# A minibinder against an ester cyclase

The starting design was a 66-residue minibinder with a helix and four strands, set against an ester cyclase from a Chloroflexota bacterium. Every structure and binding outcome described here was computed, and none was measured.

Target sequence: MSPSPEFSRTSVEIASAYVAGISASDAGALRALRSDDFVLEFVHGDAFEDPPRSAREAELFWPRWFVAFPEMDLEVIRTIAADEVVVTQWIFTGTNSGPLESMFGVKRIEPTGNTVRLRGVTFLDIREGRIIKETTYFDVATLLIELGVRL

Starting binder sequence: PRYVSLNDNASPEERRILRDILRELVRKYGLSGPFEAYFFRNRRDPDEYLVIFVFPDGVYVVRYRR

Structure prediction before any mutation:
């Protein structure tokens, strides 16, 4: 059977590539898919300050996440697309075998060996084949509790 | 994970496969000018590769099957 490549620039294909990059812990691929004016936002409540991150700050976030969870799985449950917006509903499972740098209102956590299972929803705003904004809603309390942080 | 990144961790055999894939896609689609390419293999369908081409004017995604 001959190769059957599909050369695509749709919002769904861009979102799929971003998920693949996360799933493969490939920070370079993620950076290549983001615009220069990209914004990363986590929505998890107002208990602590967590302002949106610039493209440069996002470049610092993802490698730190991958260090904390070097063996992880990101299962996409459902994808909904409307023109330049793609929404992914997902389940993250990862084992905390590396340190987690300070984030989400807590100080650096040494590796716990604990397995974390999180559900979330990510909105990707896409313009001209690049992601200009990533907004993730998730339960940070579950993350912190499963890493042994007393809330 | 569903995908494996072949960008920095490809074996010599995988690197040869990636070069062949890239050559075929460049010829077939007449690709020219500066671009970066990122390669992923689908673990659930090991004959399928996901290729991300990054051009100055945007990003293009190709699903390639050997």
């Amino acid at each position: 059977m001959s190769p059957s490549p599909e050369f695509s620039r749709t919002s769904v294909e861009i979102a799929s590539a971003y998920v693949a990059g996360i799933s493969a812990s490939d920070a370079g691929a993620l950076r290549a898919l983001r615009s220069d004016d990209f914004v990363l936002e986590f929505v998890h409540g107002d208990a602590f300050e967590d302002p949106p991150r610039s493209a440069r700050e996002a470049e610092l976030f993802w490698p730190r996440w991958f260090v904390a969870f070097p063996e992880m799985d990101l299962e996409v449950i459902r994808t909904i697309a409307a023109d330049e917006v793609v929404v992914t509903q997902w389940i993250f499972t990862g084992t905390n075998s590396g340190p987690l740098e300070s984030m989400f209102g807590v100080k650096r956590i040494e590796p716990t060996g604990n397995t974390v299972r999180l559900r979330g929803v990510t909105f990707l705003d896409i313009r001209e084949g690049r992601i200009i904004k990533e907004t993730t809603y998730f339960d940070v309390a579950t993350l912190l509790i499963e890493l042994g942080v007393r809330l | 994970p569903r995908y494996v990144s072949l960008n920095d961790n490809a074996s010599p055999e995988e690197r040869r496969i990636l070069r062949d894939i890239l050559r075929e896609l460049v010829r077939k689609y007449g690709l020219s000018g500066p671009f970066e390419a990122y390669f992923f293999r689908n673990r659930r369908d090991p004959d399928e590769y996901l290729v991300i081409f990054v051009f100055p004017d945007g990003v293009y995604v190709v699903r390639y099957r050997r």

The binder's strands lay across a largely helical face of the target. Binder Y38 and F40 covered the patch around target A29, while L50, I52, V59 and V61 lined the surface around target A17 and L33. Binder Y29, L31, F53, Y60 and V62 gathered around F7 in the target's N-terminal tail. Among the polar contacts, binder S5 and N7 hydrogen-bonded to target D26, and binder R63 formed a salt bridge with target E13. Each round began from the best design so far, called the parent.

## The surface around target L33 and D26

In round 1, the predicted effect of V59P on affinity was strongly beneficial. In the binder's fourth strand, valine had touched target L33 and R130. Proline kept both and also reached I14 and G129, suggesting that its compact ring fitted this junction of helices and loop more closely. Binder D57 gained a salt bridge with target R9, while binder F55 lost a backbone hydrogen bond to target R130. This variant became the parent.

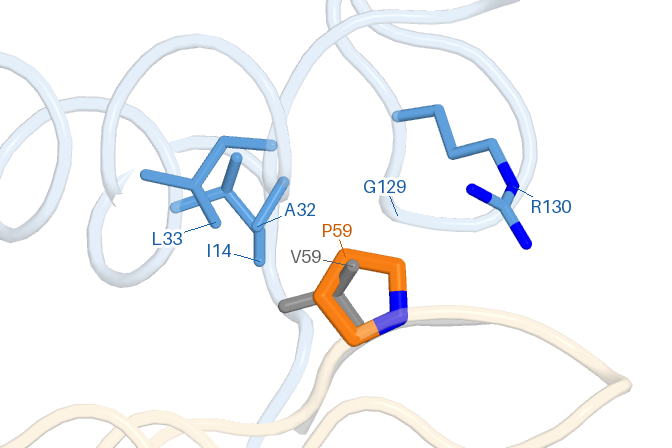
V59P beside target I14, L33, G129 and R130, with the old side chain in gray, the new one in orange and target residues in blue. In every panel, a dashed line is a polar contact in that particular model; some don't hold up in repeat predictions, and the text doesn't count them.

Owing to F40Y in round 2, the modelled complex weakened greatly. Phenylalanine in the second strand had rested against target G21, A24, D26 and A29. Tyrosine added a hydrogen bond to D26 but lost G21. The site probably had little room for a hydroxyl, and the new bond may not have repaid the cost of burying it. The parent kept F40.

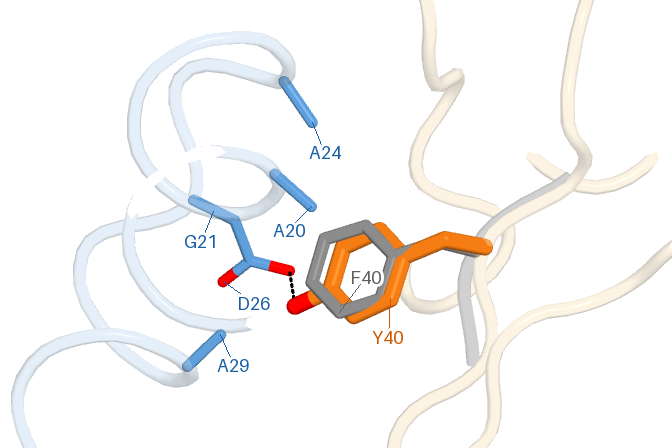
F40Y with target G21, A24, D26 and A29.

Where P1M+S5N was made in round 3, predicted affinity fell sharply. The binder's terminal proline had only grazed the target, whereas methionine made a backbone hydrogen bond to target S23. In the first strand, asparagine preserved serine's bond to target D26 and added one to the backbone of A24. Binder R2 also gained a salt bridge with target D73. These gains did not explain the decline, and neither substitution was kept.

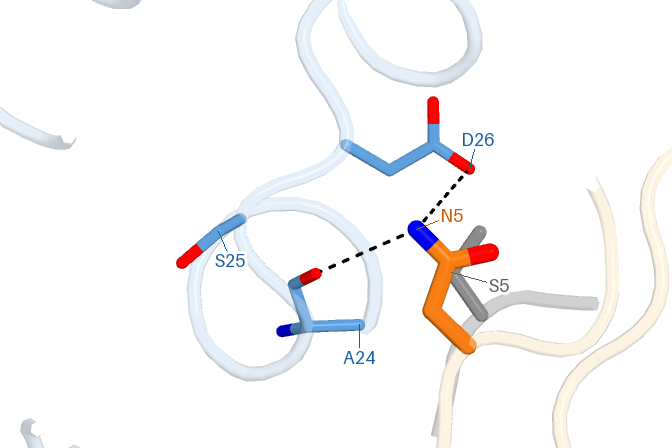
S5N next to target A24, S25 and D26.

## The binder's sheet and the target's tail

For Y38H+Y60Q in round 4, the computed binding verdict was strongly unfavorable. Histidine in the second strand still met target A29 and A32 but lost G28. Glutamine in the fourth strand held target F7 and R9 but lost P3, and binder Y29 let go of target S4 and E6. Both substitutions replaced a broad ring with a smaller polar group, which may have thinned the packing, although their effects could not be separated. The parent was unchanged.

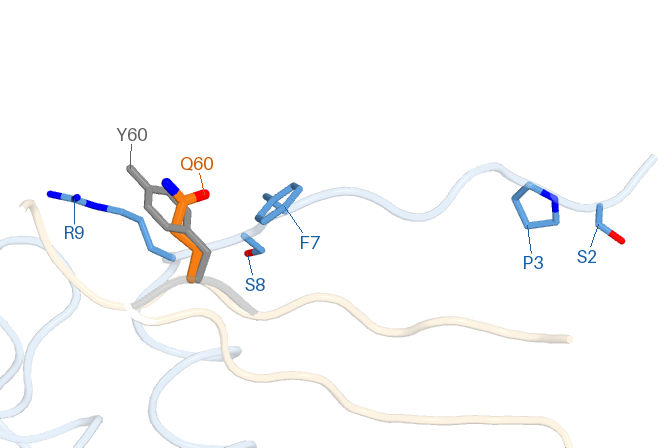
Y60Q alongside target P3, F7, S8 and R9.

Model output for L50F+F53S in round 5 indicated impaired binding to the target. Both positions lay in the third strand. Phenylalanine at 50 spread from target A17 onto S16 and A20, while serine at 53 gave up the contact with target F7. Binder S5 also lost its hydrogen bond to target D26. Removing an aromatic partner of F7 was a plausible cause, but so was crowding at position 50. The pair was dropped.

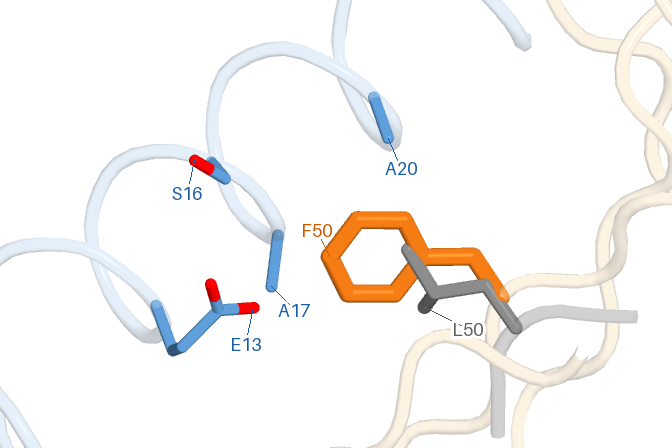
L50F facing target E13, S16, A17 and A20.

In round 6, the expected effect of Y38L+F55Q on affinity was highly detrimental. Tyrosine at 38 had spanned target G28, A29 and A32, of which leucine reached only A29. In a binder loop, F55 had leaned on target M1 and P3, whereas glutamine merely brushed R130. The hydrogen bond from binder Y29 to target E6 also disappeared. Reduced nonpolar coverage at either site could have been responsible, and the parent stood.

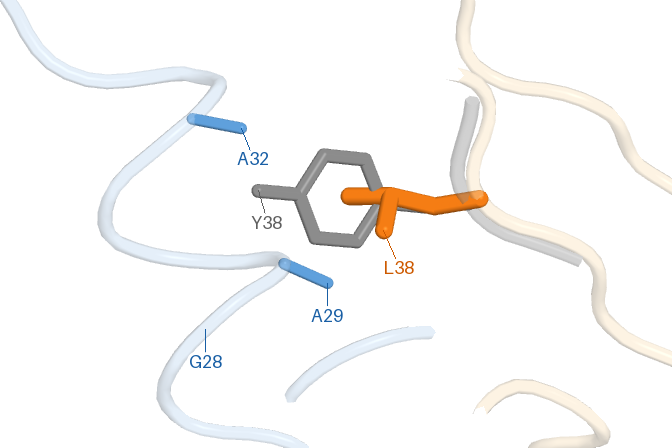
Y38L over target G28, A29 and A32.

With D57N+P59A in round 7, the complex was predicted to weaken substantially. Neutral asparagine at loop position 57 kept the backbone hydrogen bond to target R9 but could not form the salt bridge. Alanine only skimmed target I14, L33 and G129, where proline had been seated. Lost charge, lost bulk or both probably outweighed new contacts from binder I21 and E24 to the target's tail. Neither substitution went forward.

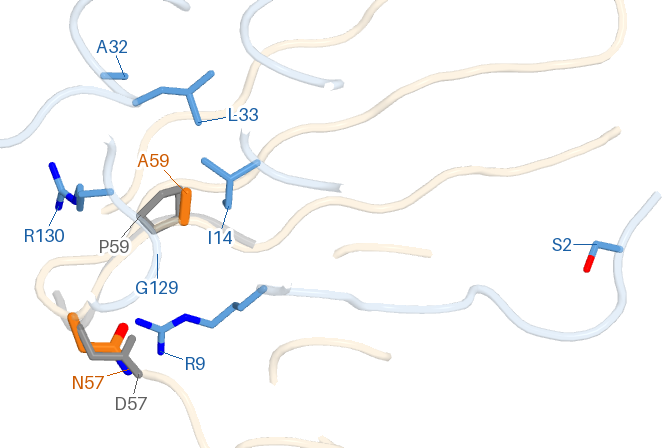
P59A and D57N with target R9, I14, L33, G129 and R130.

Where F55M+R63M was made in round 8, the binder's predicted affinity climbed. Methionine at 55 settled against target F7 in place of M1 and P3. Methionine at 63, in the fourth strand, had no lasting target contact, giving up arginine's salt bridge with E13 and hydrogen bond to S16. Backbone hydrogen bonds appeared from binder Y29 to target S4 and from binder P59 to target R9, while Y29 lost its bond to target E6 and binder D57 lost its salt bridge. A better-seated tail may have outweighed these losses, but neither substitution could be credited alone. Both joined V59P in the new parent.

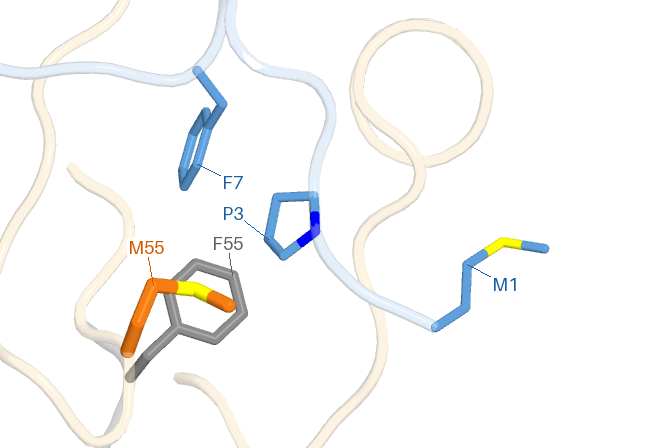
F55M near target M1, P3 and F7.

## The rim of the interface

For P1W in round 9, the predicted binding verdict was markedly unfavorable. Proline had lightly touched target S23, M72 and D73, while tryptophan found no stable partner and the binder shifted on the target. Binder Y29 and P59 lost their backbone bonds to the tail, and binder L31 left target P3. The bulky terminal residue appeared to disturb the seating of the whole binder, and it was not retained.

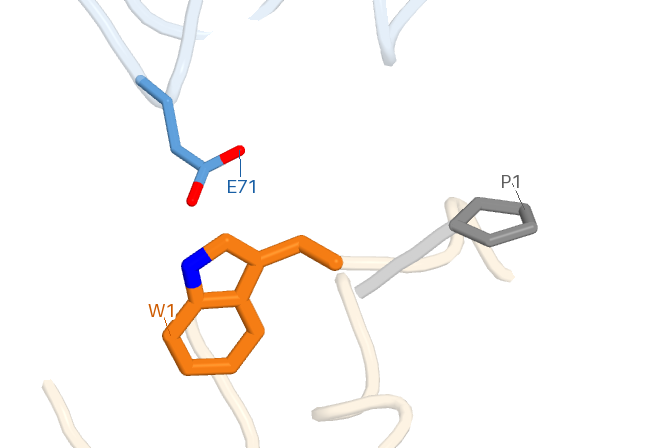
P1W near target E71, with the old binder laid onto the new pose.

Model output for D57E in round 10 pointed to severely impaired binding. Glutamate preserved the negative charge and the backbone bond to target R9, but contacts along the tail rearranged. Binder K28 and Y29 gained polar contacts with target E6, and binder V61 bonded to the backbone of target S8. Meanwhile, binder Y29 lost its backbone bond to target S4, L31 left target P3, and M55 left target F7. The longer side chain may have favored a poorer tail arrangement, though its own contacts did not show how. The parent kept D57.

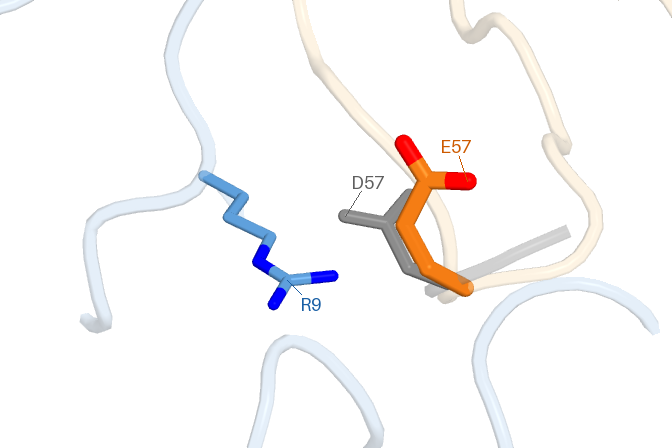
D57E beside target R9.

In round 11, V62R had essentially no expected effect on affinity. Like valine, arginine at this fourth-strand position lay against target F7, and it added hydrogen bonds to the backbone of E6 and S8. Its aliphatic stem probably stood in for valine, while the new bonds may have only offset the cost of ordering a flexible, charged side chain. The parent remained as it was.

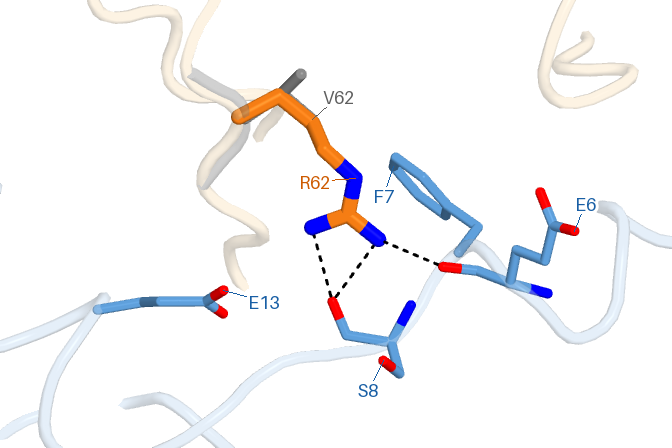
V62R with target E6, F7, S8 and E13.

## The nonpolar patches

Owing to P1G+P59V in round 12, the complex was predicted to weaken drastically. The binder could not be placed reliably on the target, so no new contacts could be read. Restoring valine undid the gain of round 1 and plausibly cost the packing against target I14 and G129, but a contribution from the terminal glycine could not be excluded. Both prolines stayed in the parent.

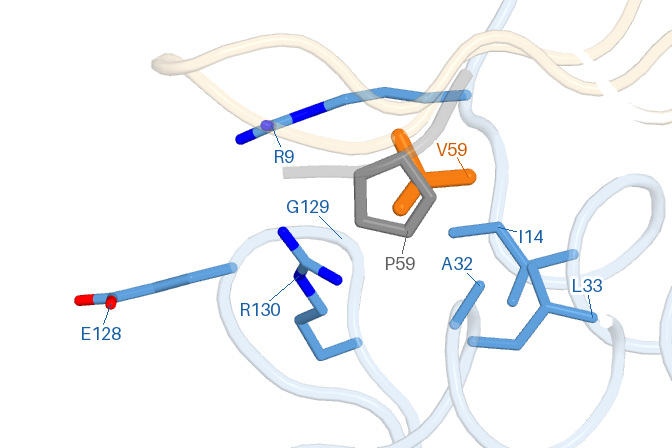
P59V with target R9, I14, L33, G129 and R130.

Where F53V+P59V was made in round 13, computed affinity dropped steeply. Valine at 53 no longer reached target F7. Valine at 59 kept target R130 and the backbone bond to R9, but lost I14, L33 and G129. Binder I21 and L25 picked up tail contacts as Y29 lost its bond to target S4. Packing had receded at separate patches, so either substitution could have contributed, and both were discarded.

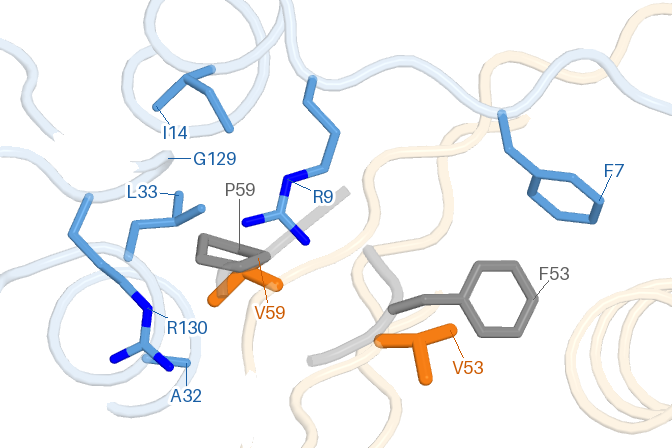
P59V and F53V among target F7, R9, I14, L33 and R130.

For F40S+F53W in round 14, the modelled binding verdict was heavily unfavorable. Serine lost phenylalanine's hold on target G21, A24, D26 and A29, whereas tryptophan at 53 still met target F7. Binder M55 left F7 and binder L31 left target P3, although the salt bridge from binder D57 to target R9 returned. The vacated patch at position 40 was a likely cause, but the larger ring at 53 may also have displaced the tail. The parent was retained.

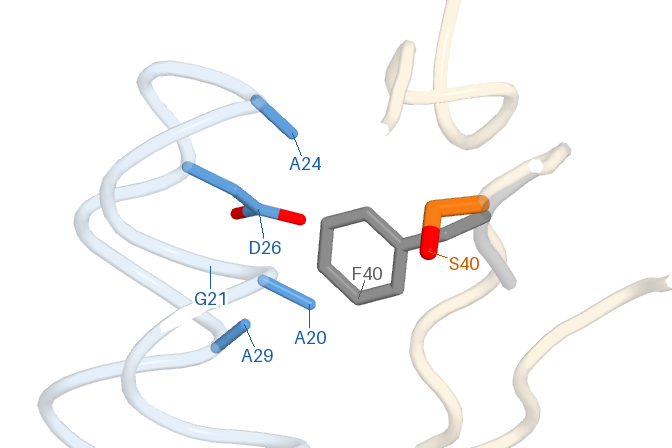
F40S opposite target G21, A24, D26 and A29.

Model output for F40V in round 15 showed greatly impaired binding to the target. Valine made only glancing contact with target A20, A24 and D26, and no longer reached G21 or A29. Binder Y3 and V54 gained contacts nearby, but binder P59 lost target I14 and its bond to R9. This single substitution suggested that position 40 needed the reach of a flat ring as well as hydrophobicity. F40 stayed.

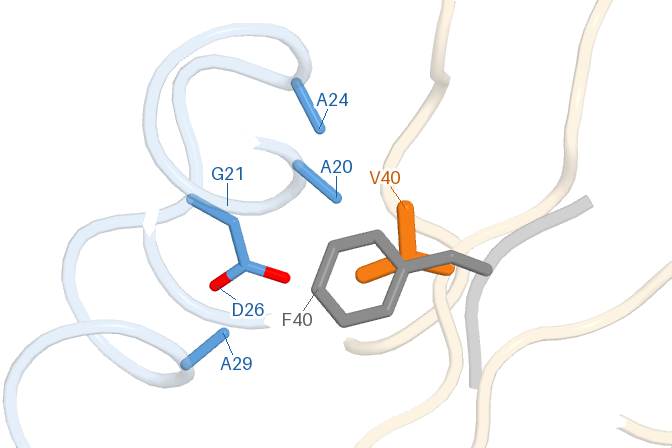
F40V with target A20, G21, A24, D26 and A29.

In round 16, the predicted effect of L50F+Y60F on affinity was severely detrimental. In the parent, L50 had touched target A17, and Y60 had lain along target F7, S8 and R9. The variant had no trustworthy placement, so contacts could not explain the result. Extra bulk at 50 and the missing hydroxyl at 60 both remained possible causes, and the pair was set aside.

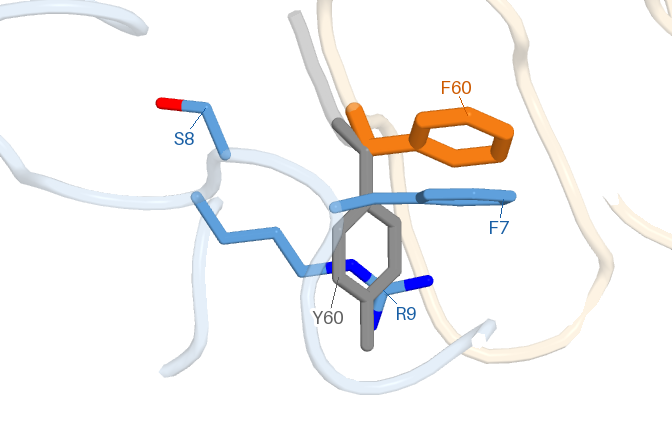
Y60F beside target F7, S8 and R9.

## What the target wants from a binder

The best design came from round 8 and carried F55M+V59P+R63M. It was predicted to bind far better than the start, with a confidently modelled interface.

Final binder sequence: PRYVSLNDNASPEERRILRDILRELVRKYGLSGPFEAYFFRNRRDPDEYLVIFVMPDGPYVVMYRR

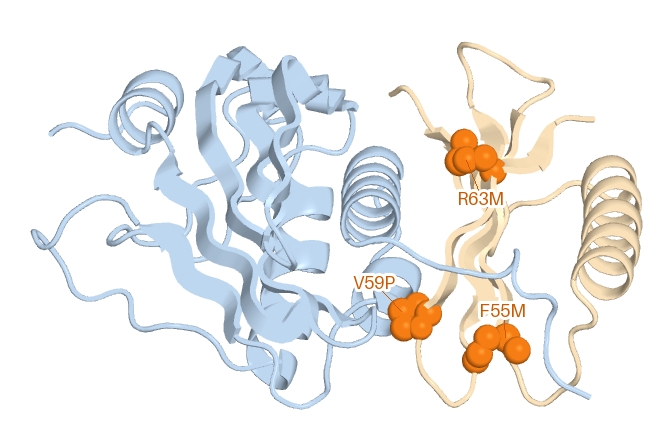
The whole final complex, with the target in pale blue, the binder in pale orange and the side chains of F55M, V59P and R63M as orange spheres.

The predictions favored close nonpolar packing on the target's helices. The clearest preferences were proline at binder position 59, against target I14, L33, G129 and R130, and phenylalanine at 40, over target G21, A24 and A29. Binder Y38 and L50 also seemed worth keeping, although they were changed only in pairs. Binder S5 and N7 supplied hydrogen bonds to neighboring target D26.

Around target F7, the favored design offered an aromatic and aliphatic cradle of binder Y29, L31, F53, M55, Y60 and V62, with backbone hydrogen bonds securing target S4 and R9. Position 62 tolerated arginine, and the salt bridge from binder R63 was dispensable, at least alongside F55M.

The predictions argued against shrinking or hydroxylating binder F40, lengthening D57, placing tryptophan at the N-terminus, and combinations that removed P59 or the rings of Y38, F53 and Y60. Added hydrogen bonds and salt bridges were not, by themselves, a sign of better predicted binding.